Interviewer: The target is an HTH hxlR-type domain-containing protein from Lactobacillales: MQSTDKWSCGITKTMDIFSGKWRLNLFWIIAQNEGIGFNQLKHQVPEITNIMLVRSLNTLLADGLISKKLTGSKAPFHSAYRLTNKSKELLPLLLKINDWGNHALLKP

The starting design is a 92-residue minibinder: SPEEELKELLEGYGEQLIFALVNSPDPVRVLRNFRQRLENVKSEASSEELRELLERKIQRLEELEKRAAAAEEYSEDYLEELVDEAQDIFTN

Modelled complex:
Amino acid sequence: MQSTDKWSCGITKTMDIFSGKWRLNLFWIIAQNEGIGFNQLKHQVPEITNIMLVRSLNTLLADGLISKKLTGSKAPFHSAYRLTNKSKELLPLLLKINDWGNHALLKP
Amino acid sequence: SPEEELKELLEGYGEQLIFALVNSPDPVRVLRNFRQRLENVKSEASSEELRELLERKIQRLEELEKRAAAAEEYSEDYLEELVDEAQDIFTN
């Protein structure tokens, strides 16, 4: 019986990062709009709830895929989100997976 | 203008409040703390127009705090409604 552990360390962890409904889409939007704020993200994904946006961002932050910088001249400051160096390494791989999916799964 | 100043201030506090409500086990305490923050901002406001705008937001936040304090349970659905109303207070 073949164990999923042979396959599960790297790939399973990577897929778990983006297993939520919103995390991959948010990751993509941040990649395209580095420095984007919370309200701007909400506007780009109008069907996401505030709870899901916060939780999705918390997970991306905790996994080290995005970072948060506080901006503004004085309190209260605003959040600005960007990809980490780790994520910039991941992005080209995700684009190759996307290319494969487009021609292999969506357009036979 | 006083509305532009309020908008910028509320965007920062609104974001912080939303994160705090989602991340905290005690939404009533979160709402109380943010109401107190707005009271402090109001006390330092330089114009009567800004104070009046802040007072209206504070009153809405106080009403939300009282309803949250009266709630018997904080289901996920209830938390979502609470967070959405908090956002509405800070954006409208």
């Amino acid at each position: 019986m073949q164990s999923t552990d042979k396959w599960s360390c790297g790939i399973t962890k990577t897929m778990d990062i983006f297993s939520g409904k919103w995390r991959l889409n948010l990751f993509w939007i941040i990649a395209q709009n580095e420095g984007i704020g919370f309200n701007q993200l909400k506007h780009q994904v109008p069907e996401i709830t505030n709870i899901m946006l916060v939780r999705s961002l918390n997970t991306l932050l905790a996994d080290g895929l995005i970072s948060k910088k506080l901006t503004g001249s004085k309190a209260p400051f605003h959040s600005a989100y960007r990809l980490t160096n780790k994520s910039k390494e991941l992005l080209p791989l995700l684009l190759k997976i996307n290319d494969w999916g487009n021609h292999a799964l969506l357009k036979p | 203008s006083p509305e532009e100043e309020l908008k910028e201030l509320l965007e920062g506090y609104g974001e912080q409040l939303i994160f705090a409500l989602v991340n905290s086990p005690d939404p009533v305490r979160v709402l109380r703390n943010f109401r107190q923050r707005l009271e402090n901002v109001k006390s330092e406001a330089s114009s009567e127009e800004l104070r009046e705008l802040l007072e209206r937001k504070i009153q809405r936040l106080e009403e939300l705090e009282k309803r949250a304090a009266a709630a018997e349970e904080y289901s996920e659905d209830y938390l979502e409604e609470l967070v959405d109303e908090a956002q509405d207070i800070f954006t409208n």

How does it sit?

Designer: It uses two helices. On helix 1, Y13 rests on target P76, E15 hydrogen-bonds to target S79, and N23 to target N58. Binder I18, F19 and V22 cover a hydrophobic patch made of target F38, I51 and V54. Helix 4 gathers around target N50 and I51, and its E76 forms a salt bridge with target R55. All structures and outcomes here come from computation, not measurement.

Interviewer: What happens with the binder substitutions E8S/E15M/F19N?

Designer: E8 grazes target H78, E15 lies against target F38 while bonding to S79, and F19 covers target F38 and V54. The mutant ranks far worse than the start, with no reliable pose. Methionine cannot reproduce glutamate's hydrogen bonds, and asparagine is a poor cover for a hydrophobic patch, so either may contribute.

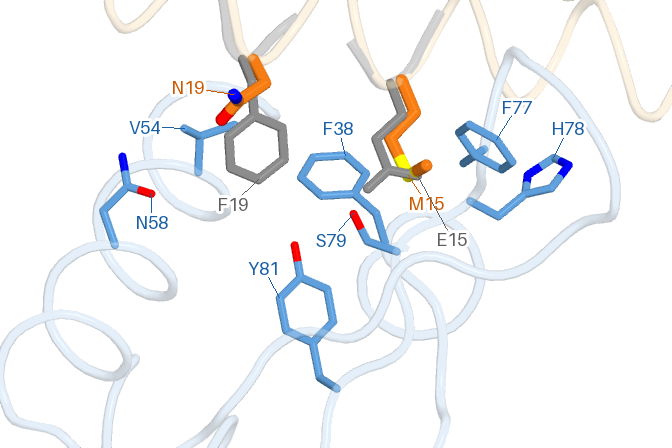
Binder E15M/F19N near target F38, V54 and S79, with old side chains gray, new ones orange and target residues blue. Here and below, any dashes link polar atoms that lie close in one sampled model; the description keeps to bonds found in a majority of the models.

Interviewer: And E8F/E11I/V83F?

Designer: Both glutamates brush target H78, E11 also skims target N39, and V83 sits against target N50. This is predicted to be very harmful. F8 and I11 settle on target H78, and F83 meets target I51. Although binder E80 gains bonds to target N50, Q87 loses its own, and L79 leaves target I51. The bulky F83 may displace helix 4.

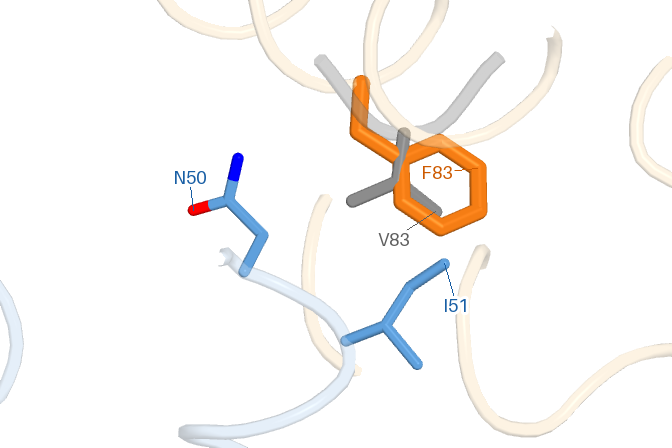
Binder V83F beside target N50 and I51.

Interviewer: What about E15K/L79M/D84N?

Designer: E15 bonds to both the side chain and backbone of target S79, L79 touches target I51, and D84 bonds to target N50. The combination is expected to hurt badly, and its placement is uncertain. Lysine's side chain cannot accept hydrogen bonds as glutamate's does, which is one plausible cause.

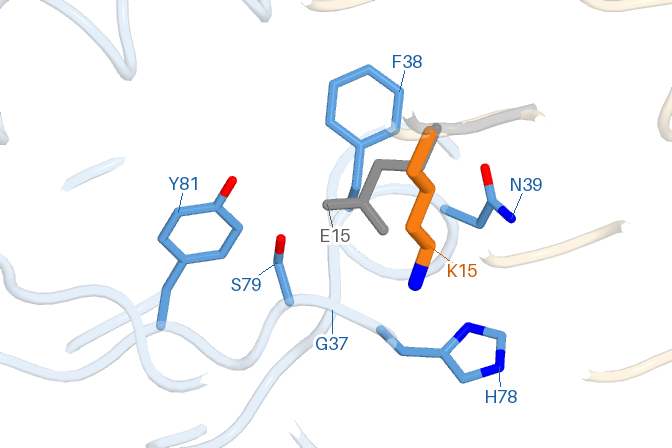
Binder E15K, overlaid on the earlier pose, near target F38 and S79.

Interviewer: How does L9F/G12A/N40S fare?

Designer: L9 and G12 only skim the target loop around P76, and N40, on helix 2, has no lasting contact. The mutant is predicted to improve binding and becomes the running best. F9 now presses on target P76, A12 nestles against target P76 and H78, and binder E8 gains a backbone hydrogen bond with that histidine. A snugger fit probably helps, and alanine may steady the helix, but the substitutions' effects cannot be separated.

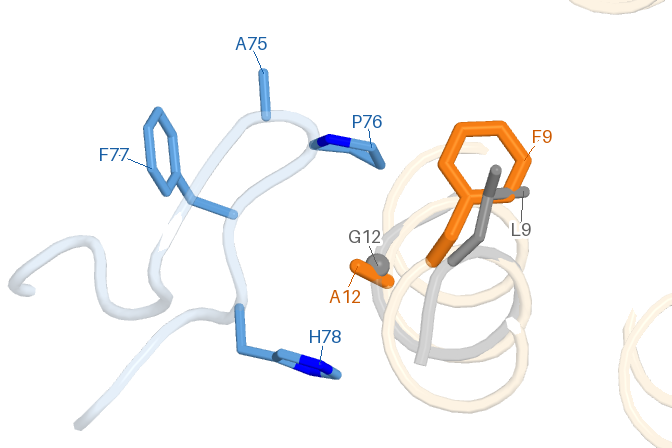
Binder L9F/G12A beside target P76, F77 and H78.

Interviewer: With those carried forward, what does E15R/V22I/D84L do?

Designer: E15 still bonds to target S79, V22 sits on target I51 and V54, and D84 now just grazes target N50. The mutant is predicted to impair binding severely. No dependable pose emerges, though reversing the charge at position 15 is a reasonable suspect.

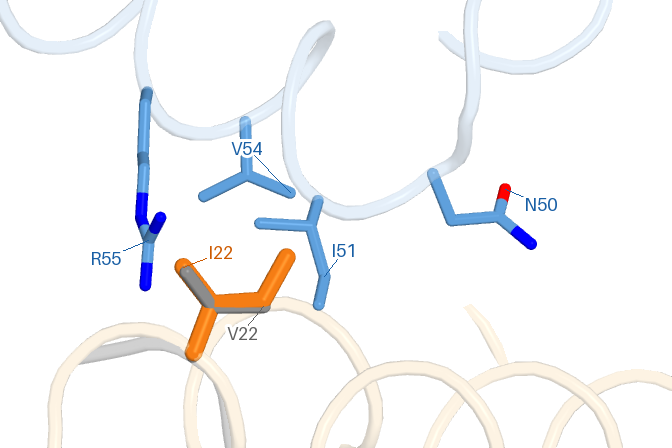
Binder V22I, overlaid on the earlier pose, near target I51 and V54.

Interviewer: And E11K/I18T/V22Y?

Designer: E11 is peripheral, near target N39 and H78, whereas I18 contacts target F38 and N50, and V22 target I51 and V54. This ranks far worse than the running best and cannot be placed with confidence. Threonine offers less hydrophobic surface, and tyrosine may be too large for valine's space.

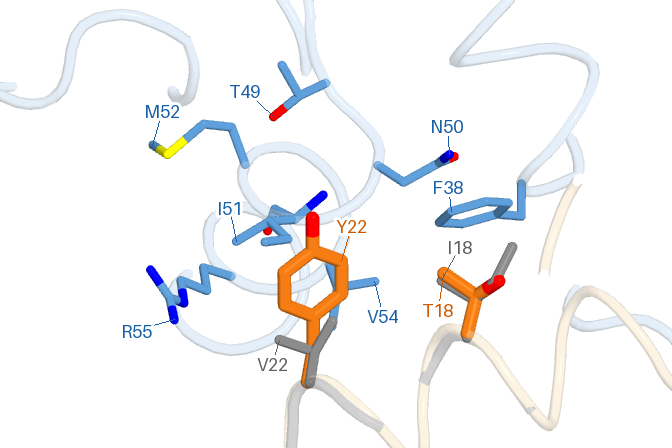
Binder I18T/V22Y, overlaid on the earlier pose, near target F38, I51 and V54.

Interviewer: What comes of F9I/E15Q/R37W?

Designer: F9 leans on target P76, E15 engages target F38 and S79, and R37 has no steady partner on the target. Together the substitutions are predicted to diminish binding sharply. I9 keeps target P76 and Q15 keeps target F38, but the bonds to S79 disappear. Since glutamine is about glutamate's size, this suggests that the carboxylate itself matters.

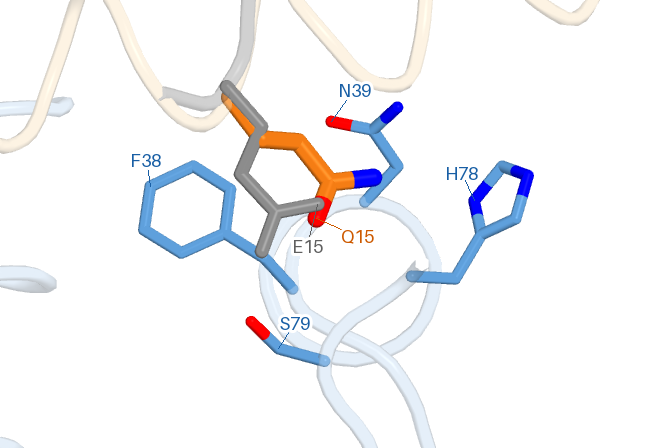
Binder E15Q near target F38, H78 and S79.

Interviewer: How about E11F/E15H/D84I?

Designer: E11 lightly touches target N39 and H78, D84 does likewise with target N50, and E15 holds target S79. Replacing them is expected to hurt greatly. There is no trustworthy pose to explain why, although histidine may be unable to bond to that serine as glutamate does.

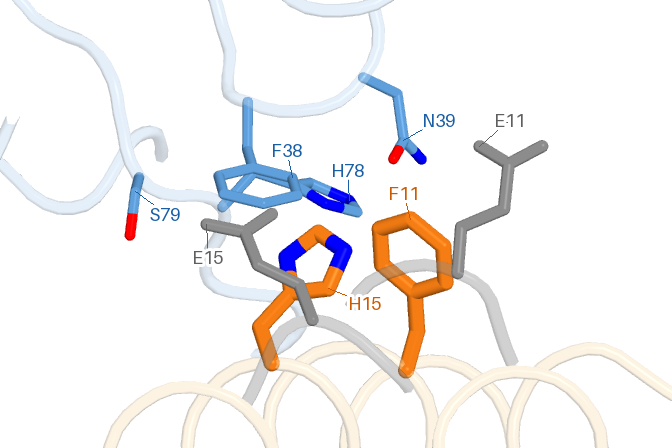
Binder E11F/E15H near target F38, N39, H78 and S79.

Interviewer: And E15V/I18H/L79W?

Designer: E15 and I18 both meet target F38, while L79 rests on target I51. The mutant is predicted to be very harmful, and how it would dock is unclear. Valine has no side-chain hydrogen bonds, histidine brings polarity to a hydrophobic contact, and tryptophan adds bulk. Any of these could be responsible.

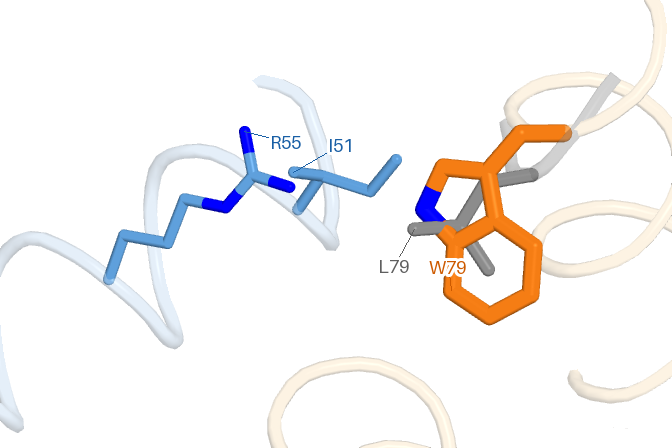
Binder L79W, overlaid on the earlier pose, beside target I51 and R55.

Interviewer: What does A12Y/V22Y/N23D give?

Designer: A12 fits against target P76 and H78, V22 against target I51 and V54, and N23 bonds to target N58. It ranks far worse, without a convincing pose. Two large rings replace small side chains at close contacts, so crowding seems likely.

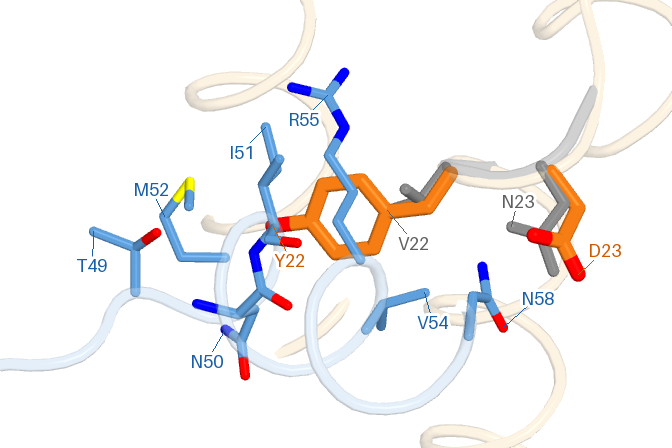
Binder V22Y/N23D, overlaid on the earlier pose, near target I51, V54 and N58.

Interviewer: What about E15W/F19H/L79M?

Designer: E15 and F19 share target F38, also reaching target S79 and V54 respectively, and L79 meets target I51. The set is predicted to impair binding heavily. The geometry is unresolved, but losing the carboxylate while making position 19 more polar could disrupt helix 1's fit.

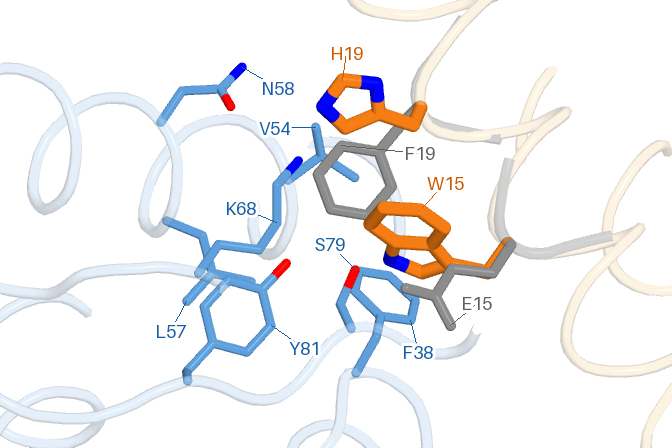
Binder E15W/F19H near target F38, V54 and S79.

Interviewer: And E15D/V22F/N23A?

Designer: E15 bonds to target S79, V22 covers target I51 and V54, and N23 bonds to target N58. This mutant is expected to hurt a great deal and has no settled placement. Aspartate keeps the charge but may lack the reach. Crowding by F22 or the missing amide at 23 could equally explain it.

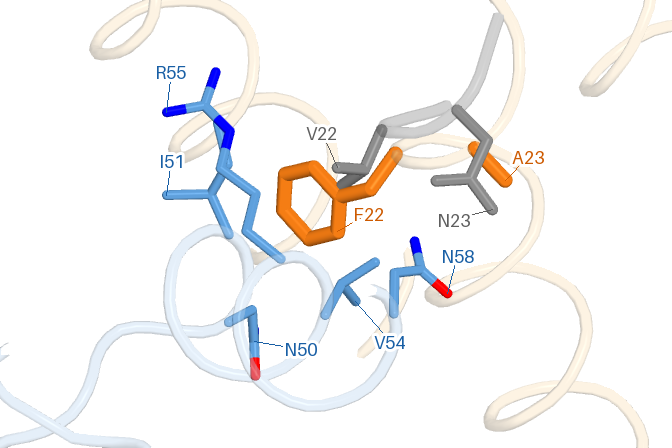
Binder V22F/N23A near target I51, V54 and N58.

Interviewer: How does F9V/A12Y do?

Designer: Both old residues lie against target P76, and A12 also against target H78. The pair is predicted to diminish binding greatly. V9 keeps its contact, but Y12 only brushes target L70 and F77, and binder Y13 leaves target P76. E15 loses the backbone of target S79 and picks up target K68 and Y81. Tyrosine probably pushes the helix off the loop, and the new contacts apparently do not compensate.

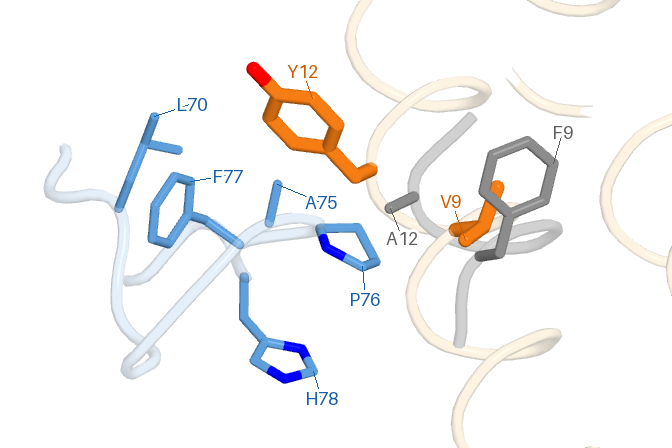
Binder F9V/A12Y near target L70, P76, F77 and H78.

Interviewer: What happens with Y13W/E15N/E76R?

Designer: Y13 rests on target P76, E15 engages target F38 and S79, and E76 pairs with target R55. The mutant ranks worse, though less drastically than the earlier losses. W13 stays on the proline, while N15 keeps target F38 and bonds to N39 instead of S79. R76 puts a positive charge beside target R55, likely turning attraction into repulsion.

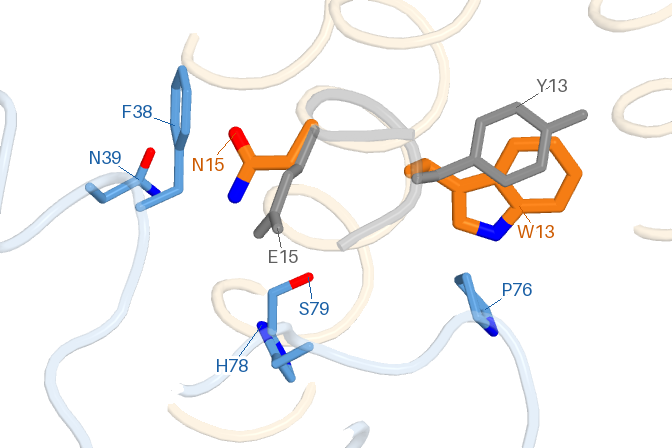
Binder Y13W/E15N near target F38, N39, P76 and S79.

Interviewer: And F19I/Q87D?

Designer: F19 covers target F38 and V54, and Q87 hydrogen-bonds to target N50. This is predicted to boost binding, so it becomes the running best. I19 retains target F38, while D87 keeps the bond to target N50 and adds a salt bridge with target K42. Binder E15 gains a bond to target H78, and Q16 one to the backbone of target F77. The charge pair may help, and the smaller I19 may let helix 1 settle closer, but neither is tested alone.

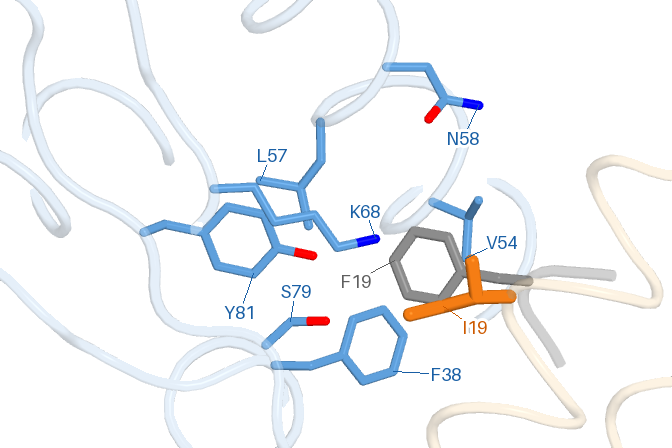
Binder F19I near target F38 and V54.

Interviewer: From there, what does F9Y/E15R/D87N do?

Designer: F9 touches target P76, E15 bonds to target H78 and S79, and D87 engages target K42 and N50. The mutant is predicted to be very harmful. Y9 stays on the proline, and R15 keeps target F38 and H78 but loses S79. N87 gives up the salt bridge and hardly reaches target N50. Binder A12, I18 and V83 also lose packing, which suggests that the interface loosens without the two carboxylates.

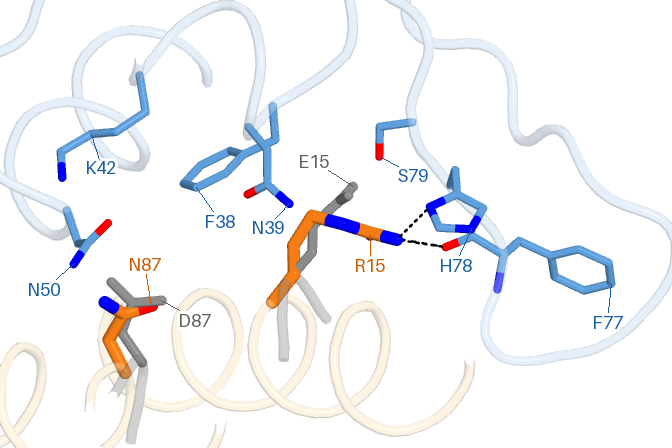
Binder E15R/D87N near target F38, K42, N50, H78 and S79.

Interviewer: Where does that leave the design?

Designer: The overall best carries L9F/G12A/F19I/N40S/Q87D. It ranks far better than the start and has a confidently predicted interface. Its sequence is: SPEEELKEFLEAYGEQLIIALVNSPDPVRVLRNFRQRLESVKSEASSEELRELLERKIQRLEELEKRAAAAEEYSEDYLEELVDEADDIFTN

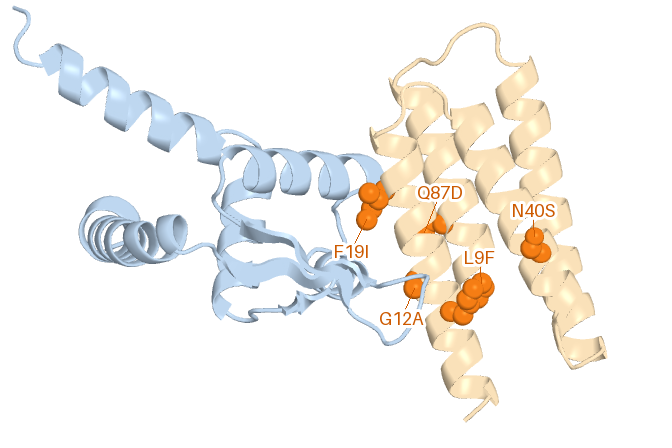
The whole final complex, with the target pale blue, the binder pale orange and side chains that differ from the start as orange spheres.

Interviewer: What does this target want from a binder?

Designer: On helix 1, the predictions favor glutamate at 15, bonding to target H78 and S79. Every mutant replacing it ranks worse, although each also carries other substitutions. They favor a small alanine at 12, flanked by aromatic residues at 9 and 13, against target P76. Moderately sized hydrophobic side chains at 18, 19 and 22 suit target F38, I51 and V54, with asparagine at 23 for target N58.

On helix 4, they favor acids at 76 and 87 opposite target R55 and K42, while binder L79, E80, V83 and D84 surround target N50 and I51. The likely things to avoid, inferred from combined substitutions, are large rings at 12, 22 or 83, polar residues at 18 or 19, and removing or reversing the negative charges at 15, 76 and 87.